Side-chain recognition between a minibinder and an IstB-like ATP-binding domain

Target, an IstB-like ATP-binding domain-containing protein from Mesoplasma melaleucae: MENIKPLYVLSKEKYISHIDNLVKQLKKDKTNPDFTKIVKNGREYEVAIQNGYKNLKTMPNFYVYGNVGAGKTFNSRKLEELGMFVKWSYFWRQFNEQTFMFEKSKTILTPLLIIDDIGSSALTPIQLEILLEIIDMRMDKKLKTIITTNLSLNDLQNKMKKIDLTQNQRIADRLKTFTHVNFDNESLRV

Starting minibinder, 88 residues: SNREIVRQMVEEAEKQLERLFKIDELFEKGELEKFEKQKEEYIEELLEELHEAYELKVLASGNPGFKNKIKIYIEILYLLIFVAENIN

The predicted pose of the binder on its target:
Amino acid sequence: MENIKPLYVLSKEKYISHIDNLVKQLKKDKTNPDFTKIVKNGREYEVAIQNGYKNLKTMPNFYVYGNVGAGKTFNSRKLEELGMFVKWSYFWRQFNEQTFMFEKSKTILTPLLIIDDIGSSALTPIQLEILLEIIDMRMDKKLKTIITTNLSLNDLQNKMKKIDLTQNQRIADRLKTFTHVNFDNESLRV
Amino acid sequence: SNREIVRQMVEEAEKQLERLFKIDELFEKGELEKFEKQKEEYIEELLEELHEAYELKVLASGNPGFKNKIKIYIEILYLLIFVAENIN
């Protein structure tokens, strides 16, 4: 007569109750789909985004950089329906909350993660550690990541070097495998 | 129909919650090799379902009510995976 649940089961009772409530909410029904197009500079990126929308598994990971106002966030964000859009600095405002581990889990598991505006603010050692974890786990699962930034990879790596001599290299090595897109706003210059 | 799809999502969520409890029982009994194997299979299956749910959500973009139900299902899938990863 042993029906004792492990202690970790008790710690997750809140999440189980939440799952039950969400299942109850599913029992009502309404429908229809639609899709909105993207147009601008970085034409190869825009074509890849359209193809990735239909076949996410074949889309490469992207490192998208360029001038402020180049539309890289606007174009990348049109894919947020396929996964999650995360503004990097905003993500860290949740770091001390009890739900952060669940929110981090979502960023590791979502089909497409868009990390917006890396390197625009100061980076910390813990931020580099978690960024590396997210990138590594997503690459292991063959999930797709888009990173947007104003910085070239070299400039981002130089910024990371000031914080951590080891992790900057590990992160840069992973990001080197991404397809790099300089999001050019040349139509405004010509 | 979309009602049938929602019914299927409910049935799948209920089934996967029952599987989670059965996997937890393997840990309680000390069957750690079976536990790890079934947990790993469970998570992989739910990840595939998560991706299919996202594709369905995109197709439902013009129907806010159906899209909202798919969003709820996606949240359930995230929660099931998170709980499974943290059973031990």
């Amino acid at each position: 007569m042993e029906n004792i649940k492990p202690l970790y089961v008790l710690s997750k009772e809140k999440y189980i109750s939440h799952i039950d409530n969400l299942v109850k909410q599913l029992k009502k029904d309404k429908t229809n789909p639609d899709f909105t197009k993207i147009v601008k500079n970085g034409r190869e990126y825009e074509v890849a985004i359209q193809n990735g929308y239909k076949n996410l598994k074949t889309m490469p990971n992207f490192y998208v950089y360029g001038n402020v106002g180049a539309g890289k966030t606007f174009n990348s964000r049109k894919l947020e329906e396929l996964g999650m859009f995360v503004k990097w600095s905003y993500f860290w405002r949740q770091f001390n909350e009890q739900t952060f581990m669940f929110e981090k889990s979502k960023t590791i598991l979502t089909p497409l993660l868009i990390i917006d505006d890396i390197g625009s603010s100061a980076l910390t050692p813990i931020q580099l550690e978690i960024l590396l974890e997210i990138i590594d786990m997503r690459m292991d699962k063959k999930l797709k990541t888009i990173i947007t930034t104003n910085l070239s990879l070299n400039d981002l790596q130089n910024k990371m070097k000031k914080i951590d001599l080891t992790q900057n290299q590990r992160i840069a090595d992973r990001l080197k495998t991404f397809t790099h897109v300089n999001f050019d706003n040349e139509s405004l210059r010509v | 129909s979309n009602r049938e799809i929602v019914r299927q999502m409910v049935e799948e969520a209920e089934k996967q919650l029952e599987r989670l409890f059965k996997i937890d029982e393997l840990f309680e009994k000390g069957e750690l090799e079976k536990f790890e194997k079934q947990k790993e299979e469970y998570i992989e299956e739910l990840l595939e379902e998560l991706h299919e749910a996202y594709e369905l959500k995109v197709l439902a973009s013009g129907n806010p009510g159906f899209k909202n139900k798919i969003k709820i299902y996606i949240e359930i899938l995230y929660l099931l995976i998170f709980v499974a990863e943290n059973i031990n």

The site is largely helical. Target residues from K12 to K27 form one side, facing the binder's first and third helices. Target M101, F102, S105, K106 and L109 continue the surface, and the second binder helix reaches the target loops at E81–G83 and T110–P111. All structures and binding outcomes here come from computation, not experiment.

Each step is compared with the baseline, the best design up to that point. Residues belong to the binder unless marked as the target's.

Step 1. I72E replaces a third-helix isoleucine that rests on target L22, Q25 and L26. With I72E, the predicted association seems to hold, and the baseline stays. Glutamate keeps only the contact with target L26, while R3 gains a backbone hydrogen bond to target D34. The fuller packing of isoleucine appears dispensable.

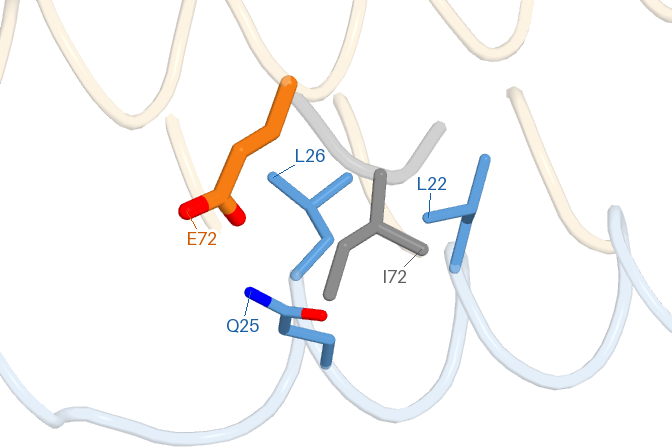
I72E beside target L22, Q25 and L26, with the old side chain gray, the new one orange and target residues blue. Throughout, dashed lines are the polar contacts of just the one model drawn; the text counts only contacts that most of the models share.

Step 2. H51K exchanges a second-helix histidine lying against target P111. In this variant, the binder's modelled hold is weaker, so lysine is not kept. It still meets target P111, but E75 now sits near the like charge of target E103. A long, charged side chain may suit the position poorly, though its own contacts do not show why.

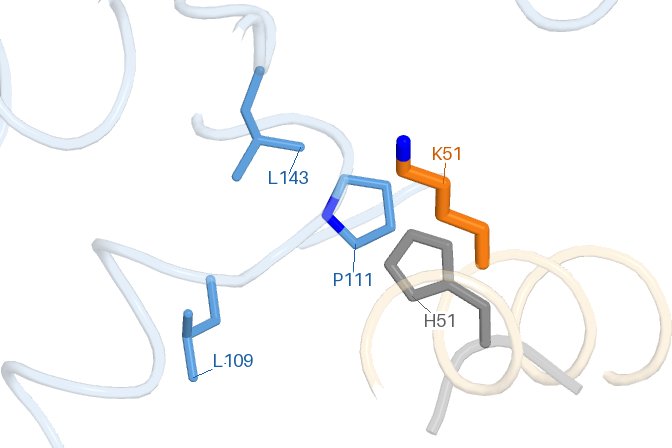
H51K with target L109, P111 and L143.

Step 3. M9F/E52K/V83I alters all three helices. M9 grazes target L26, E52 has no lasting partner, and V83 lies against target K12 and Y15. Checked in silico, the combination looks like an upgrade and becomes the baseline. The new residues keep the contact patterns of the old, and Y73 leaves target L26. Nothing in this explains the gain or singles out one replacement.

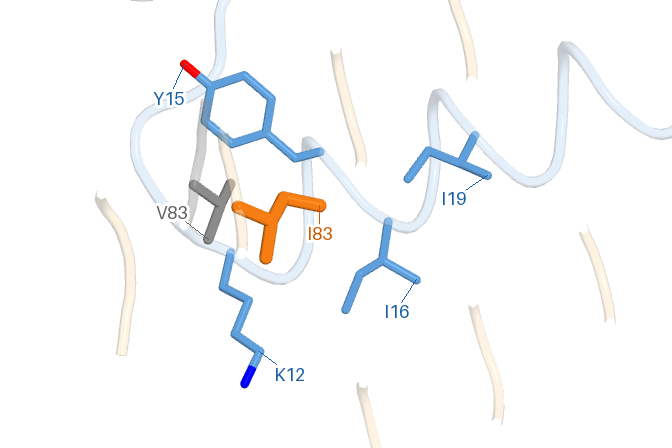
V83I with target K12, Y15, I16 and I19.

Step 4. Y54H replaces a second-helix tyrosine that spans target L82, G83 and P111. The predicted association deteriorates sharply, and tyrosine stays. Histidine reaches only target P111; K57 also loses its hydrogen bond to the backbone of target E81, and Y78 leaves target L109. The larger ring probably bridges the two target loops and steadies neighbouring contacts.

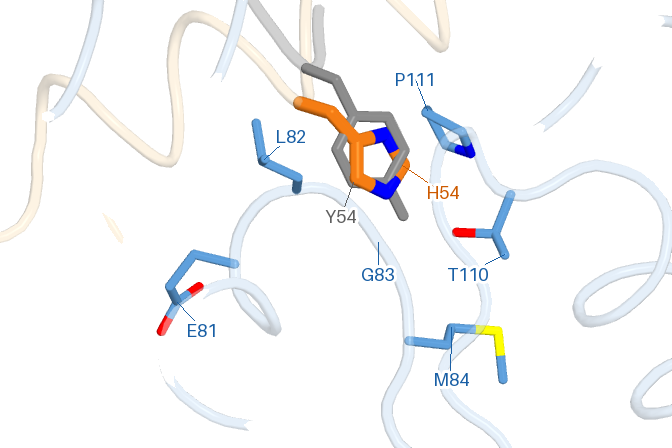
Y54H with target L82, G83, P111 and their neighbours.

Step 5. I83V restores the original third-helix residue where isoleucine touches target K12 and Y15. The modelled hold is about the same, and the baseline retains I83. Valine meets target K12 and I16. Since the extra carbon matters little, the gain in step 3 more likely comes from M9F, E52K or both.

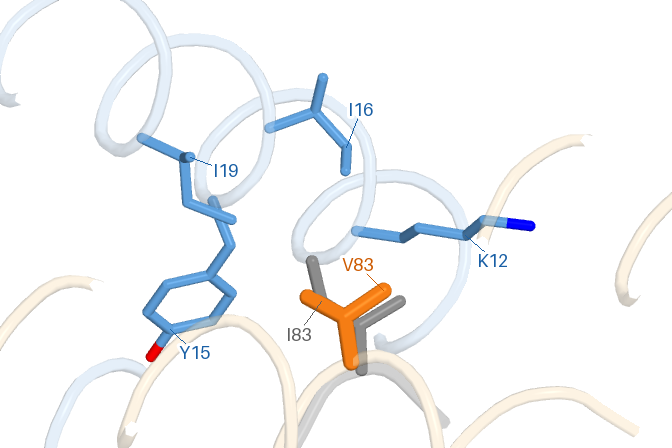
I83V with target K12, Y15, I16 and I19.

Step 6. I72A shortens the isoleucine, which in this baseline contacts target L22 and L26. In silico the replacement looks neutral, and it is set aside. Alanine still touches target L26, and F9 now rests there too. Tolerance of both alanine and glutamate suggests that position 72 contributes little.

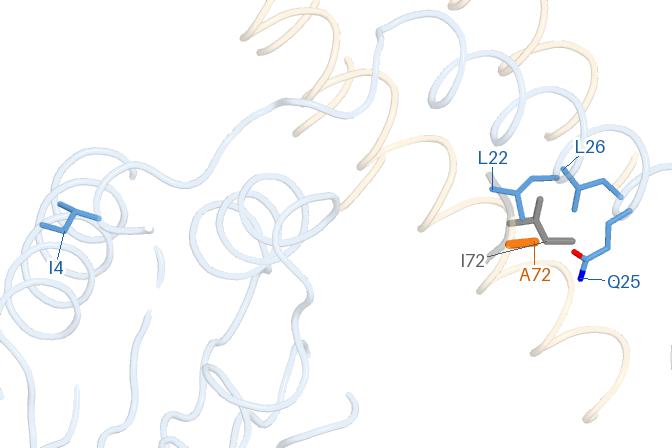
I72A with target I4, L22, Q25 and L26.

Step 7. Y78F removes the hydroxyl from a third-helix tyrosine that lies against target F102, K106, L109 and T110 and hydrogen-bonds to the last of these. The computed association worsens greatly, so Y78 remains. Phenylalanine loses the hydrogen bond and the contact with target L109 but keeps the rest. The hydroxyl probably both satisfies a polar partner and positions the ring.

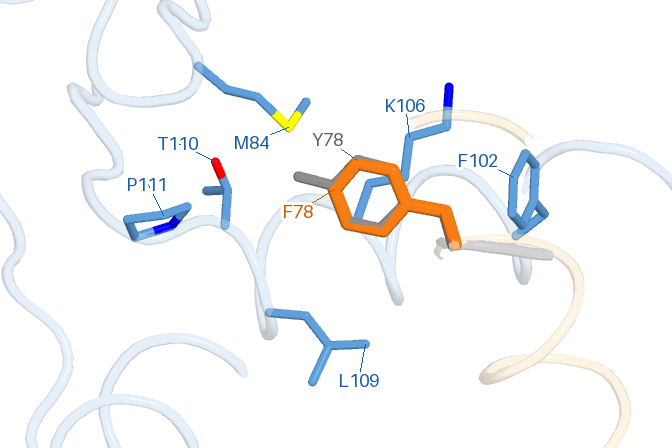
Y78F with target F102, K106, L109 and T110.

Step 8. E14K reverses the charge of a first-helix glutamate paired with target K27. The predicted hold is essentially unchanged, and the baseline stands. Two positive charges now lie close together, while F82 and N86 gain contacts with target Y8. The salt bridge may be worth little, as is common near solvent, or the new contacts may offset its loss.

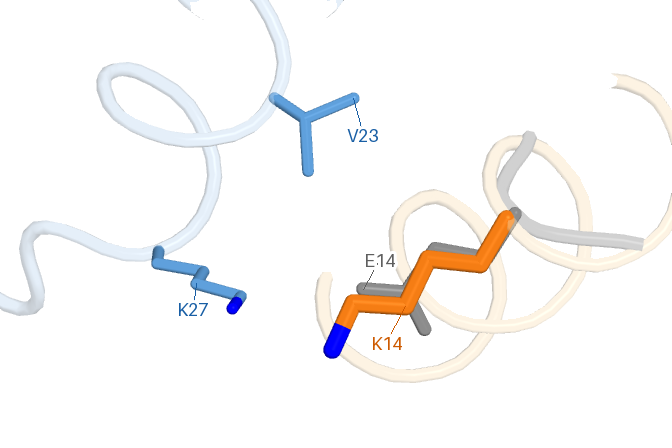
E14K with target V23 and K27.

Step 9. A13L/K57R/I81V changes one residue in each helix. A13 brushes target V23, K57 binds both the charge and the backbone of target E81, and I81 rests on target L109. Computationally the set looks like a wash and is not adopted. Arginine keeps the salt bridge and hydrogen-bonds to the backbone of target E80, E81 and G83. Valine still meets target L109, and leucine finds no stable partner. Packing is lost at V58, I72 and I83, which may cancel any benefit from the added bonds.

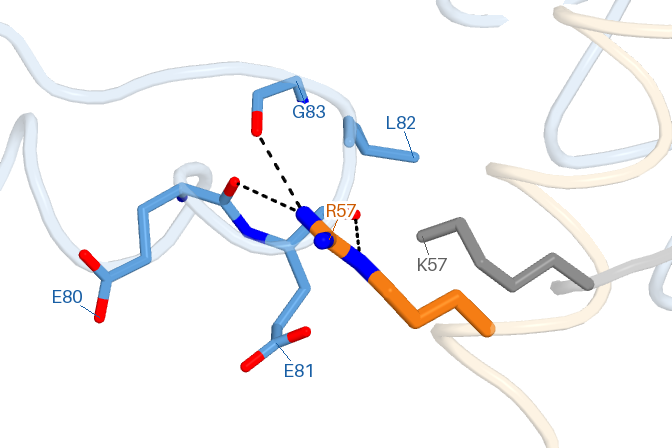
K57R with target E80, E81, L82 and G83.

Step 10. E55I replaces a second-helix glutamate that touches target Y53. With E55I, the predicted association improves, giving a new baseline. Isoleucine settles on target I49 and G52, while K52 also reaches target I49 and H51 meets target Y53. This largely nonpolar patch probably accepts a branched hydrocarbon more readily than a carboxylate, which is costly to strip of water.

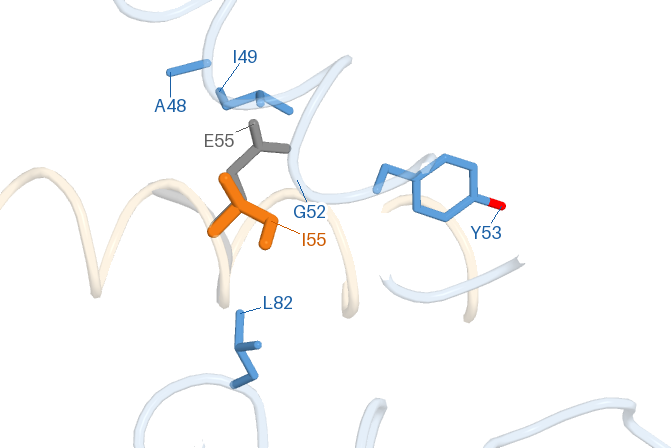
E55I with target A48, I49, G52, Y53 and L82, the old binder superposed on the new pose.

Step 11. H51A removes the ring of the histidine, now in contact with target Y53, P111 and L143. The modelled hold is stronger, and alanine is carried forward. It still touches target Y53 and P111, and its neighbours gain partners: L47 meets target K141, L50 target P111, and K52 target Y53. A small residue may let the second helix sit more snugly, which also fits the poorer prediction for lysine.

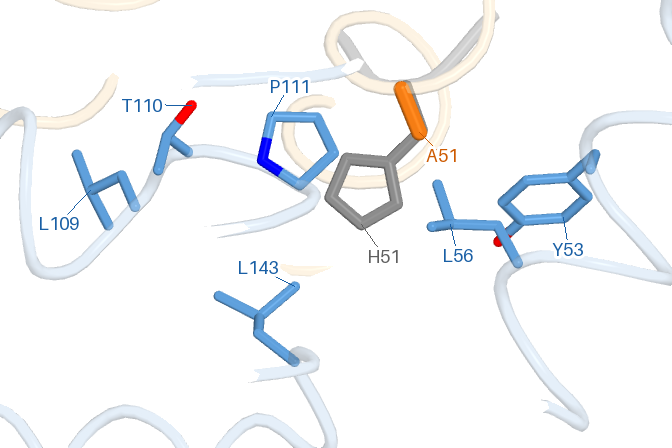
H51A with target Y53, P111, L143 and nearby residues.

Step 12. E85W replaces a glutamate late in the third helix that forms a salt bridge with target K141. In silico the exchange looks even, and E85 stays. Tryptophan spreads over target S105, I108, L109 and M137, but the bridge is gone and L50 leaves target L109. The new packing may merely repay those losses.

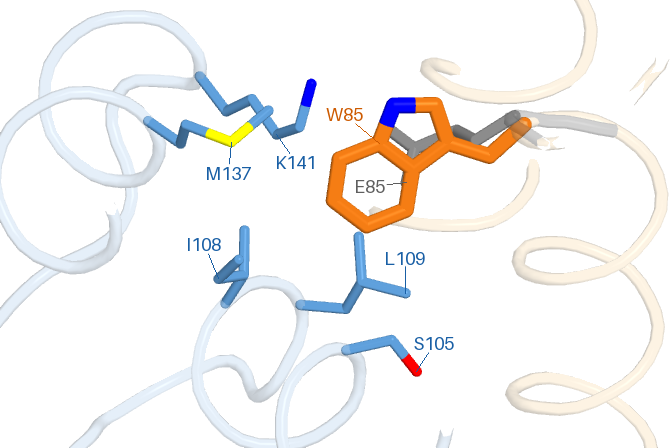
E85W with target S105, I108, L109, M137 and K141.

Step 13. E85D shortens the same partner of target K141 by one carbon. The predicted association holds, with no change of baseline. Aspartate only grazes the target lysine, and L50 again leaves target L109. Here the bridge is lost without tryptophan's added packing, suggesting that neither counts for much.

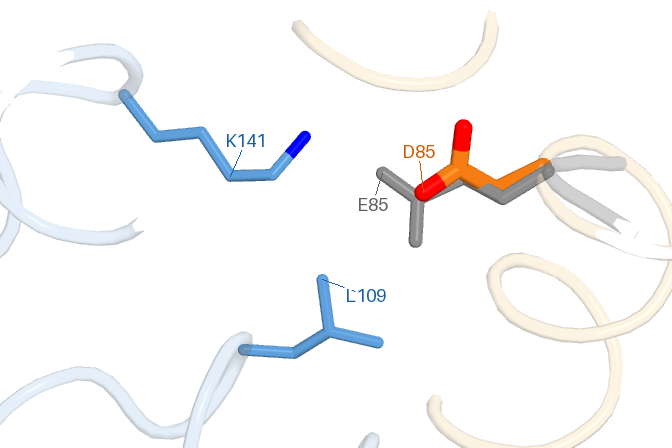
E85D with target L109 and K141.

Step 14. V6I enlarges a first-helix valine that makes glancing contact with target L26. The computed hold is much the same, and valine is retained. Isoleucine is equally marginal; elsewhere F66 meets target Y45 and L50 leaves target L109. The position seems too peripheral for one carbon to matter.

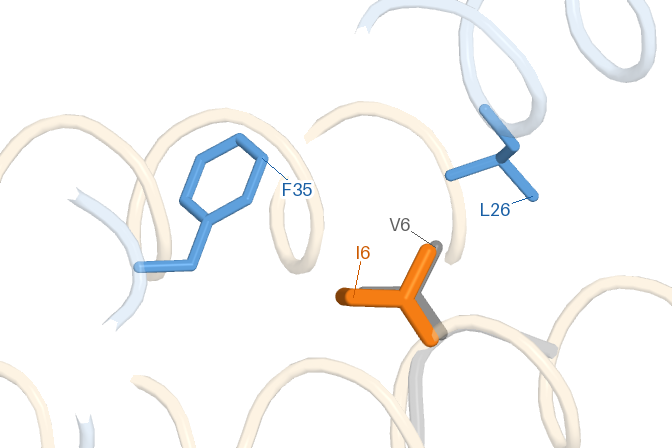
V6I with target L26 and F35.

Step 15. I55N puts an amide in place of the isoleucine seated on target I49, G52 and Y53. In silico this looks like a major downgrade, so I55 stays. Asparagine merely skims target Y53 and L82, and L17, L47 and E48 lose their contacts with target I19, K141 and Y53, respectively. Together with step 10, this points to a preference for nonpolar packing at position 55, since removing the charge is not enough.

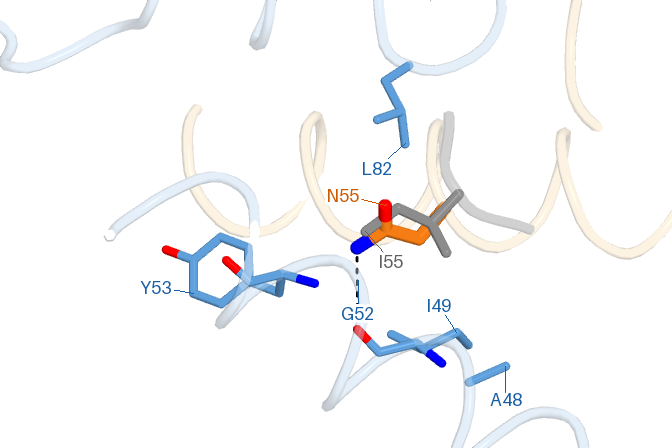
I55N with target A48, I49, G52, Y53 and L82.

Step 16. I87D replaces an isoleucine in the binder's C-terminal tail that lies against target K12. The predicted association deteriorates markedly, and the replacement is dropped. Aspartate forms a salt bridge with that lysine, yet L17, L47 and E48 lose the same contacts as in step 15. Isoleucine may serve better by covering the lysine's hydrocarbon stem, and the distant losses suggest a shift of the whole binder.

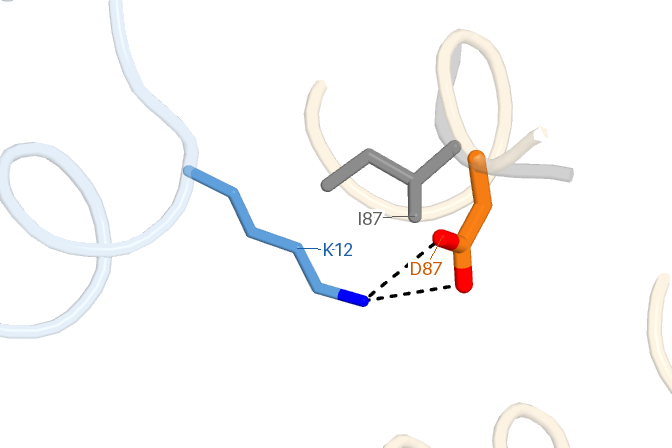
I87D with target K12.

Step 17. I43L substitutes an isomer for a second-helix isoleucine that just reaches target K141. The modelled hold is about equal, and I43 remains. Leucine has no persistent target contact, while R3 gains one with target F35. Position 43 probably lies at the fringe of the interface.

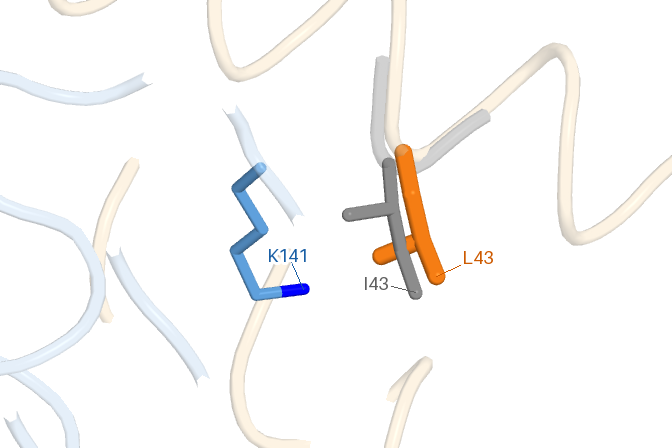
I43L with target K141.

Step 18. L80V trims a third-helix leucine resting on target I19. In silico it looks like neither gain nor loss, and the baseline is kept. Valine makes only faint contact with target I19, while I87 picks up target Y8. L17 and L79, which also cover target I19 in the baseline, may make the longer side chain redundant.

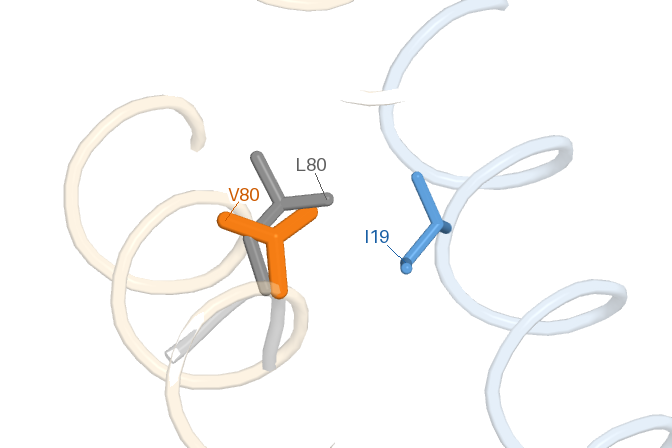
L80V with target I19.

The best design is the baseline from step 11, carrying M9F/H51A/E52K/E55I/V83I. It is predicted to bind far better than the start, with a confidently modelled interface.

Final sequence: SNREIVRQFVEEAEKQLERLFKIDELFEKGELEKFEKQKEEYIEELLEELAKAYILKVLASGNPGFKNKIKIYIEILYLLIFIAENIN

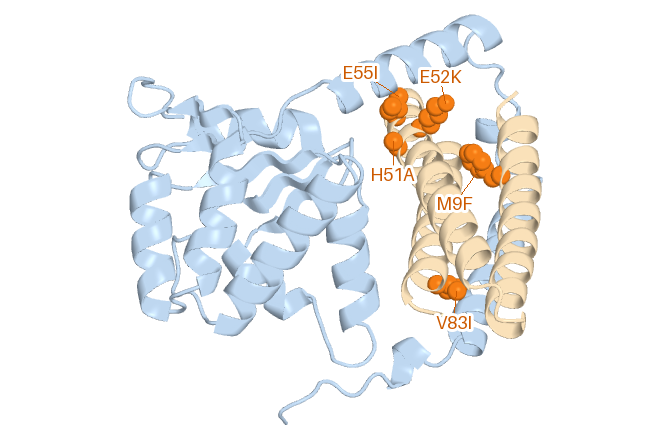
The final complex, with the target pale blue, the binder pale orange and side chains that differ from the start as orange spheres.

The predictions favor a binder anchored by two tyrosines: Y54 across target L82, G83 and P111, and Y78 with its hydroxyl bonded to target T110. They also favor a branched nonpolar residue at 55 against target I49, G52 and Y53, a small one at 51 beside target P111, and isoleucine over aspartate at 87 against target K12. F9 and K52 are worth keeping together, as their effects are not separated. I76, L79 and F82 cover the target surface from Y15 to L26 and around F102, although no step tests them.

Positions 6, 14, 43, 72, 80, 83 and 85 tolerate the replacements tried, and extra hydrogen bonds or salt bridges bring no reliable predicted gain. The changes the models advise against are histidine at 54, loss of the hydroxyl at 78, a polar residue at 55, lysine at 51 and trading the packing at 87 for a charge pair.